Side-chain swaps in a minibinder against a ribosomal L7Ae/L30e/S12e/Gadd45 family protein

The target was a ribosomal L7Ae/L30e/S12e/Gadd45 family protein from Oceanirhabdus.

Target sequence, possibly a single domain: MNKFYNLIGMAKKAGKVSVGYNKCEEAILVNRSSLIITSEELSQNSLKKFKNSCEKHNVKMILNASSEELRRLLGKDKMIKVVSIDNKGFARKLWELWQEDIKCGGDHIDKN

Starting binder, 64 residues: ESWIRLALERAFENGGSEESILREFRRILDEIERSGDPESAERESYIAVDIYIELMQEARRSSQ

A model of the two together, with the target as the first chain:
């Protein structure tokens, strides 16, 4: 799991991360976003709005990322509830890392 | 793809500071976005990210 969050930090250093509700919404709307990552602290109303925007713009989403890890890597004085990955290469690698973690032992499996 | 590795390896060998490697990595990502269709840009960016991760891990190991 450290690889996932460390890669987000690398993407931030490369200038390919948007942080926060307004910047992420803008990135989706102008088709800059390749992946939206939401934390467990994002409200249900905000999550629903991002789900709708991402579906409309064909942007993948990762849910329930650790807000503590995101804050630690991306900012220290902000509650970070959502980030956008604005590069397809980073987005693809992050998606793969997240899927491997779920498969190998994550408790985020949502089976109905 | 070979040009991506050569450029990043040159930045790594020329002093190997994380900042110099990051600067070259940013240039490579910008070039990929400028030059390609969306599918080529995705594939090349993914390759560049993998090489960048590899070289940054090597740089940190060497500085111990």
């Amino acid at each position: 799991m450290n690889k996932f969050y460390n890669l987000i930090g690398m993407a931030k250093k490369a200038g390919k991360v948007s942080v926060g509700y307004n910047k992420c919404e803008e990135a989706i709307l102008v088709n800059r976003s390749s992946l939206i990552i939401t934390s467990e602290e994002l409200s249900q109303n905000s999550l629903k709005k991002f789900k709708n925007s991402c579906e409309k713009h064909n942007v993948k989403m990762i849910l329930n990322a650790s807000s503590e890890e995101l804050r630690r890597l991306l900012g220290k004085d902000k509650m970070i509830k959502v980030v956008s990955i604005d590069n397809k290469g980073f987005a693809r690698k992050l998606w793969e890392l997240w899927q491997e973690d779920i498969k190998c032992g994550g408790d985020h499996i949502d089976k109905n | 793809e070979s040009w991506i590795r050569l450029a990043l390896e040159r930045a790594f060998e020329n002093g190997g500071s994380e900042e110099s490697i990051l600067r070259e990595f940013r240039r490579i990502l910008d070039e990929i976005e400028r030059s390609g269709d969306p599918e080529s840009a995705e594939r090349e960016s993914y390759i560049a990210v993998d090489i960048y991760i590899e070289l940054m891990q090597e740089a940190r190991r060497s500085s111990q």

All structures and binding changes described here were computational predictions, not experimental observations.

1. V49T was made in helix 3 of the starting binder, the first parent, where Val49 lay against the target's Phe90. The design came out behind in the prediction and was dropped. Thr49 reached the target's Gly89 and Phe90 and hydrogen-bonded to Asn87, but binder Asp30 lost its salt bridge and Tyr46 its hydrogen bond. A hydroxyl probably suited the aromatic neighbour less well than a methyl.

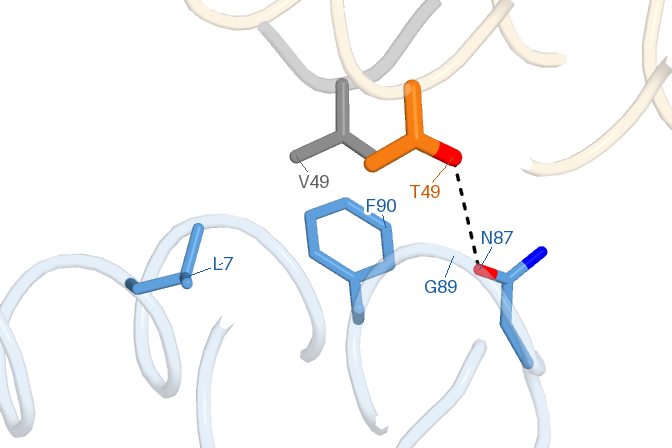
V49T near the target's Asn87, Gly89 and Phe90, with the old side chain gray, the new one orange and target residues blue. Only one of the repeated predictions is pictured each time, with dashes for its possible hydrogen bonds; the text counts only contacts that most of the models share.

2. A59L replaced a helix 3 alanine that had no lasting target contact. The prediction put this design ahead, and it became the parent. Leu59 also stayed clear of the target, although binder Glu18 gained a salt bridge to the target's Lys13. Any benefit was presumably indirect, perhaps through packing within the binder.

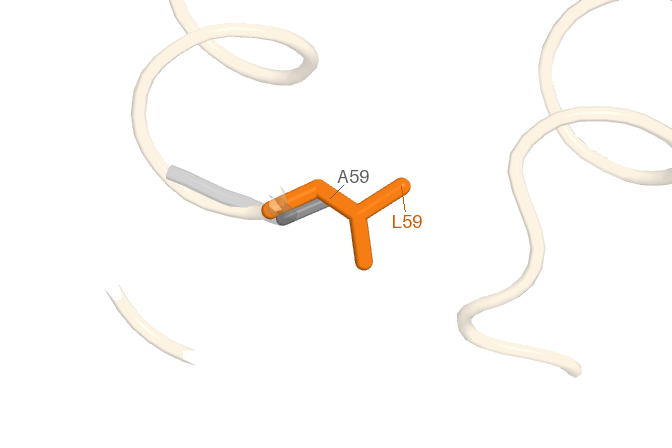
A59L, with no target residue near enough to draw.

3. R26K altered helix 2, where Arg26 hydrogen-bonded to the backbone of the target's Lys13 and rested against Ala14. The design came out level in the prediction and was not kept. Lys26 retained the Ala14 contact without the hydrogen bond, suggesting that this bond contributed little.

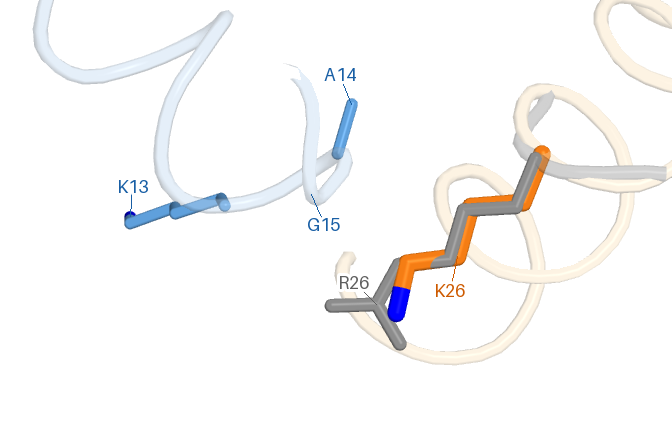
R26K beside the target's Lys13, Ala14 and Gly15.

4. R26V, P38Q, Y46L and Y52I were combined. On the target, Arg26 had met Lys13 and Ala14, Pro38 had grazed Lys88, Tyr52 had touched Met10, and Tyr46 had lain along Arg92, Lys93 and Glu96, hydrogen-bonding to the last. The design fell far behind in the prediction. Val26 and Ile52 still reached Ala14 and Met10, and Gln38 made no contact. Leu46 met only Gly89 and Arg92, so the missing tyrosine was a plausible, though not isolated, cause.

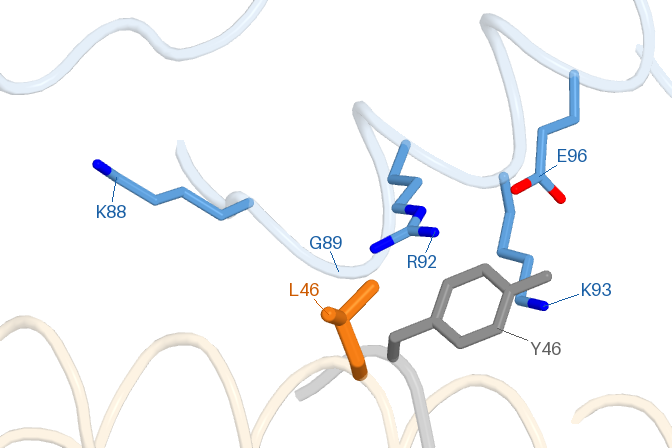
Y46L among the target's Gly89, Arg92, Lys93 and Glu96.

5. A41E and M56L changed helix 3, where Ala41 had been out of contact and Met56 had leaned on the target's Met10. This pair came out ahead in the prediction and was carried into the parent. Glu41 now lay against the target's Lys88, while Leu56 only brushed Met10 and binder Ile53 gained contact with it. An acid near a lysine may have helped, but the swaps were not tested separately.

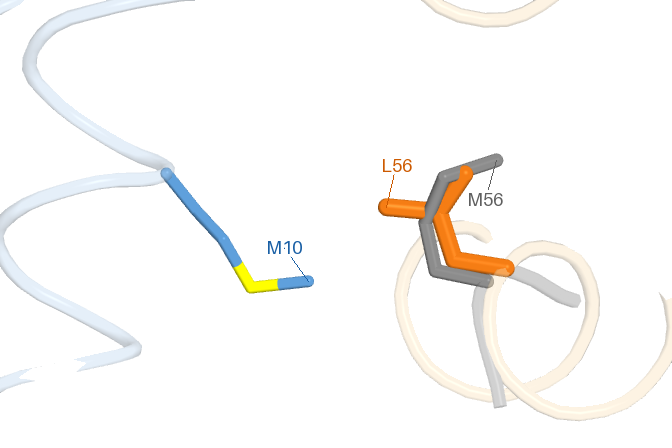
M56L next to the target's Met10.

6. L22E, F25I, V49W and I53V altered hydrophobic residues on helices 2 and 3. Leu22 had touched the target's Lys13 and Ala14, Phe25 its Ala14 and Phe90, Val49 its Phe90, and Ile53 its Leu7, Met10 and Lys93. The prediction left the design far behind, and no reliable binding arrangement emerged. Adding a charge and a bulky ring while shrinking other side chains probably spoiled the nonpolar fit.

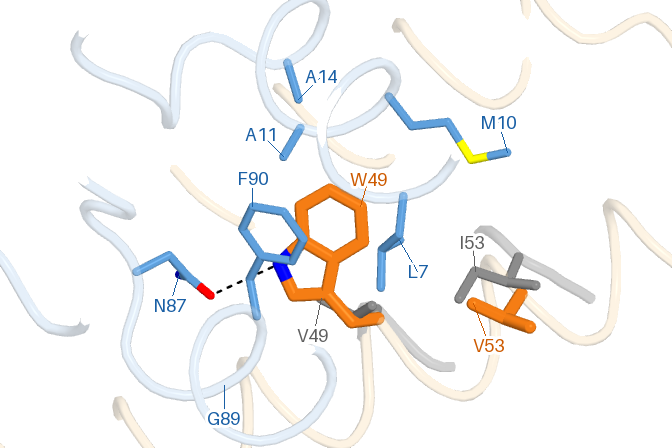
V49W and I53V with the target's Leu7, Met10, Ala14 and Phe90.

7. F25Q alone replaced the ring that sat against the target's Ala14 and Phe90. The design came out behind the parent in the prediction. Gln25 held no lasting target contact, which suggested that a flexible, polar amide could not substitute for a broad hydrophobic surface here.

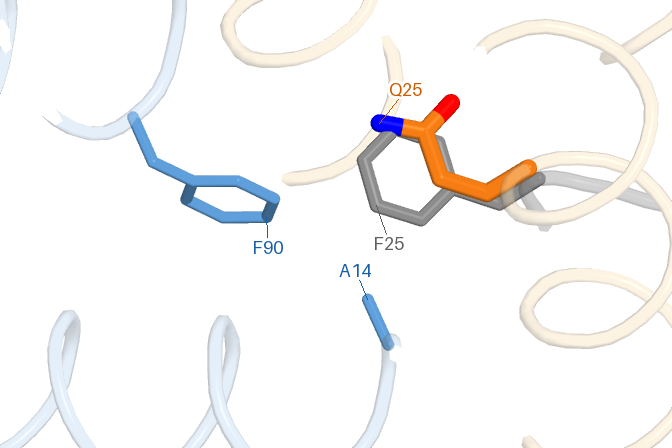
F25Q facing the target's Ala14 and Phe90.

8. R26D, E33N, E41D and Y46D came together. Arg26 had met the target's Lys13 and Ala14, Glu33 had bonded to its Lys16 and Asn87, Glu41 had touched Lys88, and Tyr46 had spanned Arg92, Lys93 and Glu96. In the prediction, the design ended far behind. Asp26 only skimmed Lys16, while Asn33 and Asp41 lost contact. Asp46 and binder Glu42 formed salt bridges with Arg92, but these apparently could not repay the reach lost through shorter side chains.

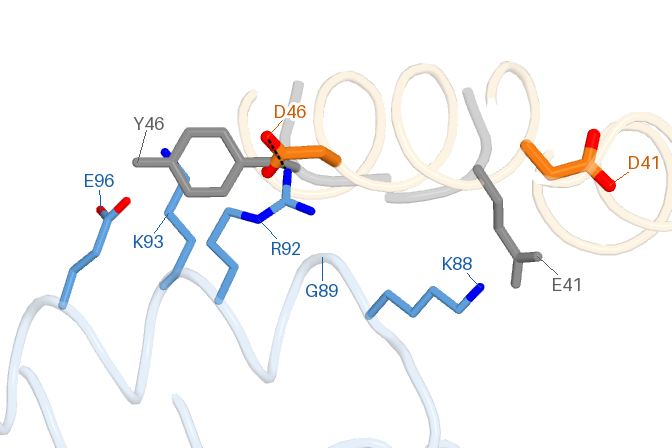
Y46D and E41D near the target's Lys88, Arg92, Lys93 and Glu96.

9. R26K was tried on the current parent, whose Arg26 still touched the target's Ala14 and bonded to the Lys13 backbone. The predicted result was a tie, leaving the parent in place. Lys26 again kept only the Ala14 contact, so either long, basic side chain seemed adequate.

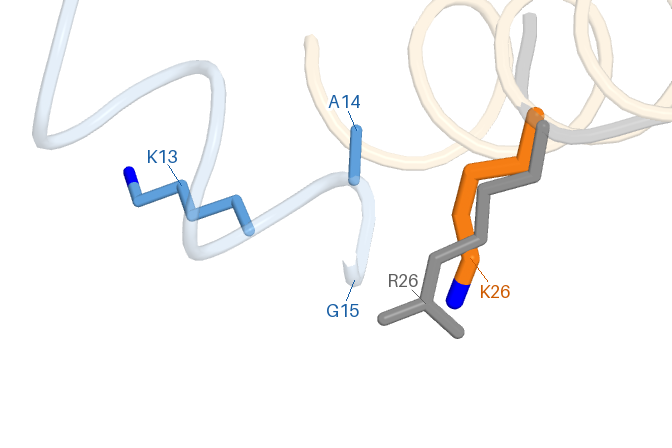
R26K against the target's Lys13, Ala14 and Gly15.

10. E18D and Y46Q were paired. Glu18 had only marginal contact with the target's Lys13 in this parent, whereas Tyr46 extended over Arg92, Lys93 and Glu96. The design came out behind in the prediction. Asp18 was out of contact, and Gln46 touched only Arg92, with which binder Glu42 now formed a salt bridge. The smaller footprint at position 46 seemed the likelier cause.

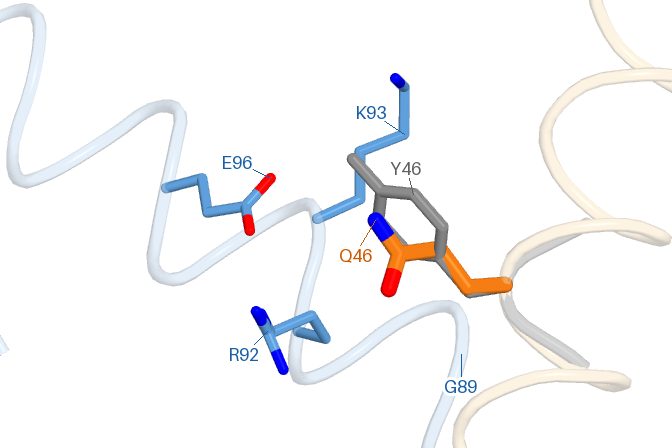
Y46Q near the target's Arg92, Lys93 and Glu96.

11. Y46Q was then made alone, removing the ring that lay over the target's Arg92, Lys93 and Glu96. The prediction placed this design behind as well, so the swap was costly without E18D. Gln46 touched and hydrogen-bonded to Arg92 but missed the other residues. Tyrosine probably suited this site because its ring covered the hydrocarbon stems of charged side chains while its hydroxyl reached Glu96.

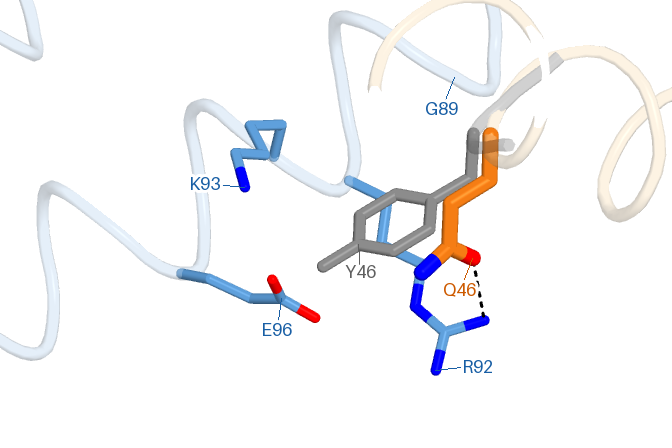
Y46Q with the target's Gly89, Arg92, Lys93 and Glu96.

12. R26K was combined with L55V. Arg26 had contacted the target's Lys13 and Ala14, while Leu55 had no steady partner on the target. The design drew level with the parent in the prediction and was set aside. Lys26 kept Ala14, Val55 stayed out of contact, and binder Ile53 lost the target's Leu7, a small rearrangement that seemed tolerable.

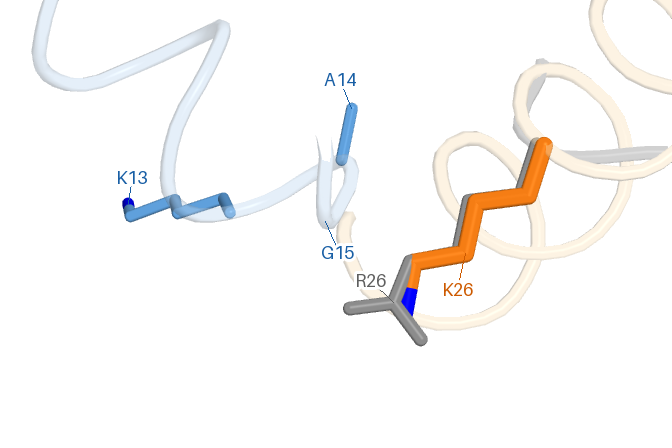
R26K alongside the target's Lys13, Ala14 and Gly15.

13. L29Q and I53V replaced Leu29, which rested on the target's Lys16, and Ile53, which reached its Leu7, Met10 and Lys93. Together they came out behind in the prediction. Gln29 and binder Ser45 gained hydrogen bonds to the target's Asn87, while Glu33 lost its own, and Val53 retained only Met10. The new polar contacts probably did not offset the reduced hydrophobic packing.

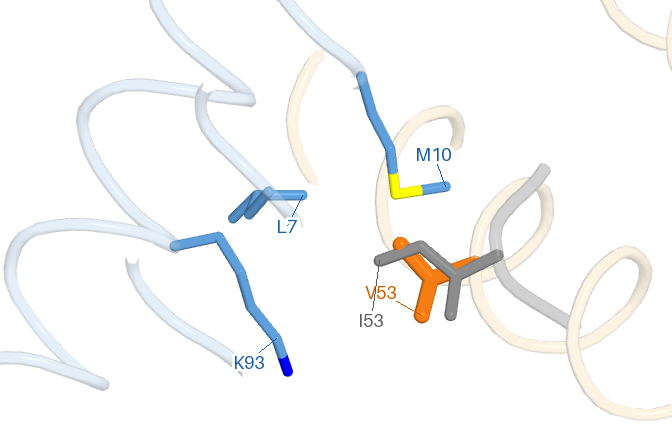
I53V facing the target's Leu7, Met10 and Lys93.

14. E33I and L56F changed Glu33, which formed a salt bridge with the target's Lys16 and a hydrogen bond with Asn87, and Leu56, which grazed Met10. The parent stayed, as this design fell behind in the prediction. Phe56 sat more fully against Met10, but Ile33 made no contact. Losing the carboxylate was the likelier explanation, although neither swap was isolated.

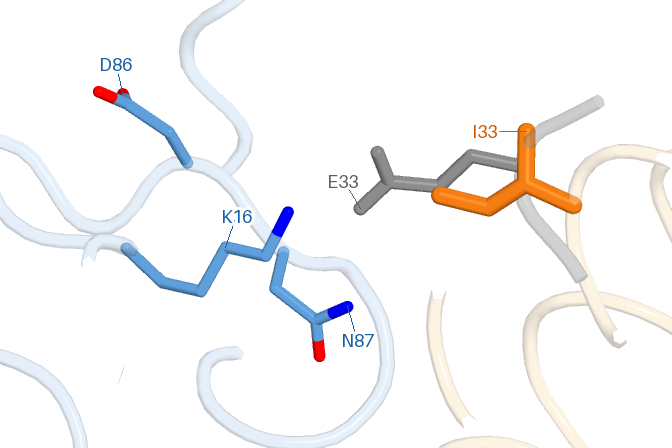
E33I near the target's Lys16, Asp86 and Asn87.

15. E18R, F25L, E33M and Y52E were applied at once. Glu18 had brushed the target's Lys13, Phe25 had met Ala14 and Phe90, and Glu33 had bonded to Lys16 and Asn87; Tyr52 had no steady contact in this parent. The design came out far behind in the prediction and could not be placed reliably on the target. Removing acids near lysines and losing the Phe25 ring may both have contributed.

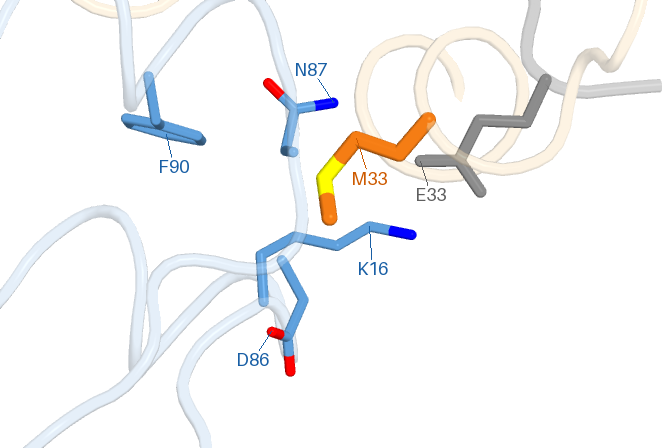
E33M, laid onto the parent's pose, near the target's Lys16, Asn87 and Phe90.

16. L29Y, E42W, Y46Q and Y52I formed the next design. Leu29 had touched the target's Lys16, Glu42 its Lys88 and Arg92, and Tyr46 its Arg92, Lys93 and Glu96, while Tyr52 was out of contact. It trailed far behind in the prediction, with its position on the target uncertain. Y46Q had already been unfavorable alone, and the larger rings at 29 and 42 may have added crowding.

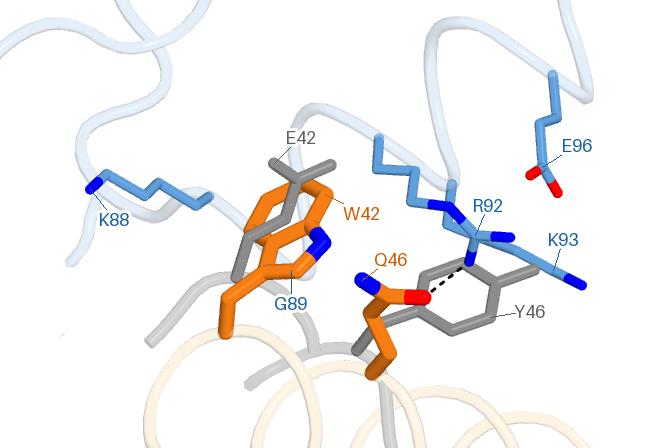
Y46Q and E42W with the target's Lys88, Arg92, Lys93 and Glu96.

17. L6R, R26K, D30K and D50N were introduced together. Leu6, on helix 1, had no target contact, Arg26 met the target's Lys13 and Ala14, and Asp30 and Asp50 formed salt bridges with its Lys16 and Lys93, respectively. The design came out ahead in the prediction and became the parent. Arg6 and Lys30 made no contact, and Lys26 preserved the arginine's interactions. Asn50 hydrogen-bonded to Lys93 and lay against it, and binder Val49 also reached Lys93. Closer packing there may have helped, but no single swap could be credited.

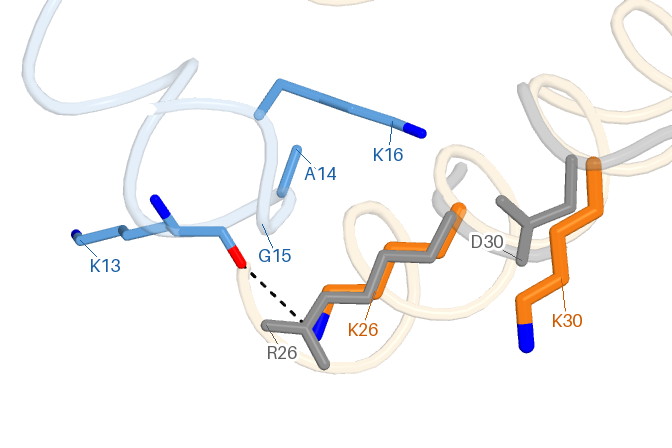
R26K and D30K near the target's Lys13, Ala14 and Lys16.

18. L22A and E42H replaced Leu22, which covered the target's Lys13 and Ala14, and Glu42, which lay along its Lys88 and Arg92. The prediction put the design far behind, and the binder shifted on the target. Ala22 merely skimmed Met10, His42 kept only Lys88, and binder Phe25 and Glu41 lost Ala14 and Lys88, respectively. The lost leucine bulk, the lost negative charge, or both may have unsettled the fit.

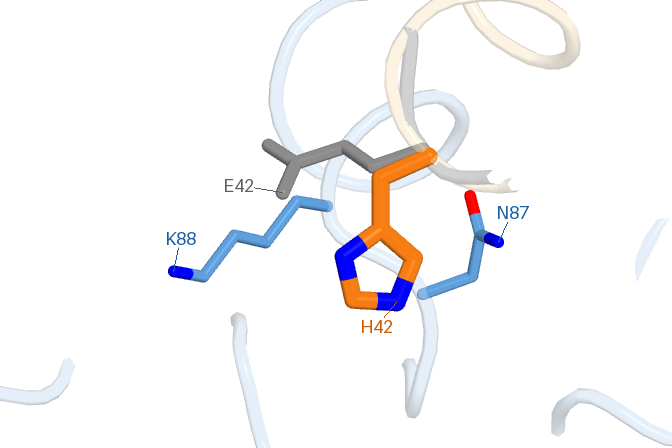
E42H near the target's Asn87 and Lys88, with the old binder laid onto the new pose.

19. F12L and I51V trimmed residues on helices 1 and 3 that had no lasting target contact. The design came out even in the prediction and was not adopted. Neither new side chain reached the target, which probably explained the tolerance, although binder Ile53 lost the target's Lys93.

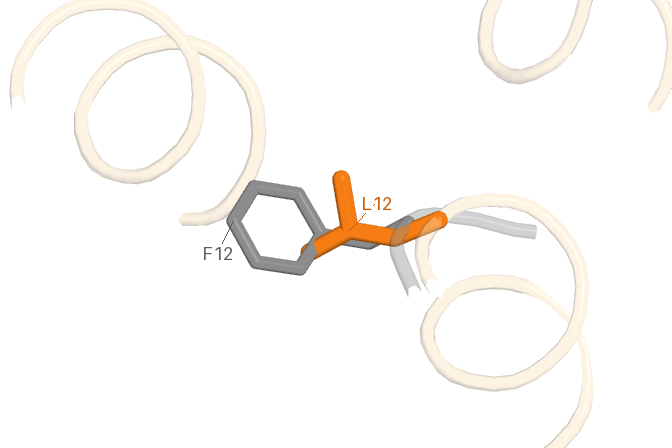
F12L, with no target residue close enough to show.

Design 17 was the best overall and came out far ahead of the start in the prediction, with a confidently modelled interface. It carried L6R, R26K, D30K, A41E, D50N, M56L and A59L.

Final sequence: ESWIRRALERAFENGGSEESILREFKRILKEIERSGDPESEERESYIAVNIYIELLQELRRSSQ

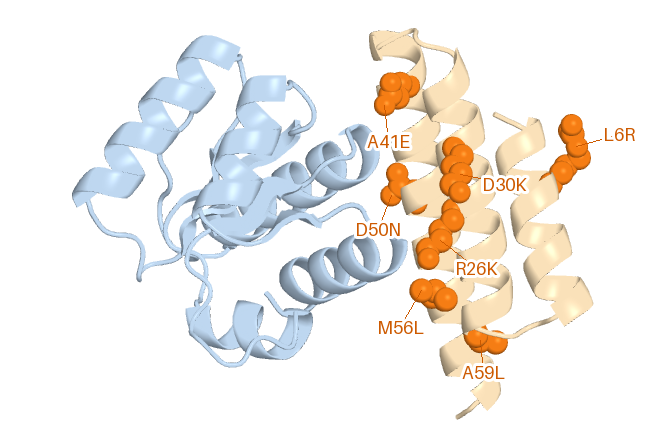
The final complex, with the target pale blue, the binder pale orange and side chains that differ from the start as orange spheres.

The predictions favored a hydrophobic centre on binder helices 2 and 3, facing the target's Leu7, Met10, Ala14 and Phe90. Single swaps supported an aromatic ring at 25 over glutamine, and valine at 49 over threonine. Combined swaps also pointed to keeping Leu22 and Ile53. Beside this centre, Tyr46 was preferred to every replacement tried, probably because it spanned the target's Arg92, Lys93 and Glu96.

At the rim, the favored design placed glutamates at 18, 33, 41 and 42 near the target's Lys13, Lys16, Lys88 and Arg92. Position 26 accepted arginine or lysine, and the salt bridges from 30 and 50 appeared dispensable, with Asn50 still engaging Lys93. The predictions argued against shrinking the central side chains or making them polar, removing Tyr46, and trading hydrophobic coverage for extra hydrogen bonds or salt bridges.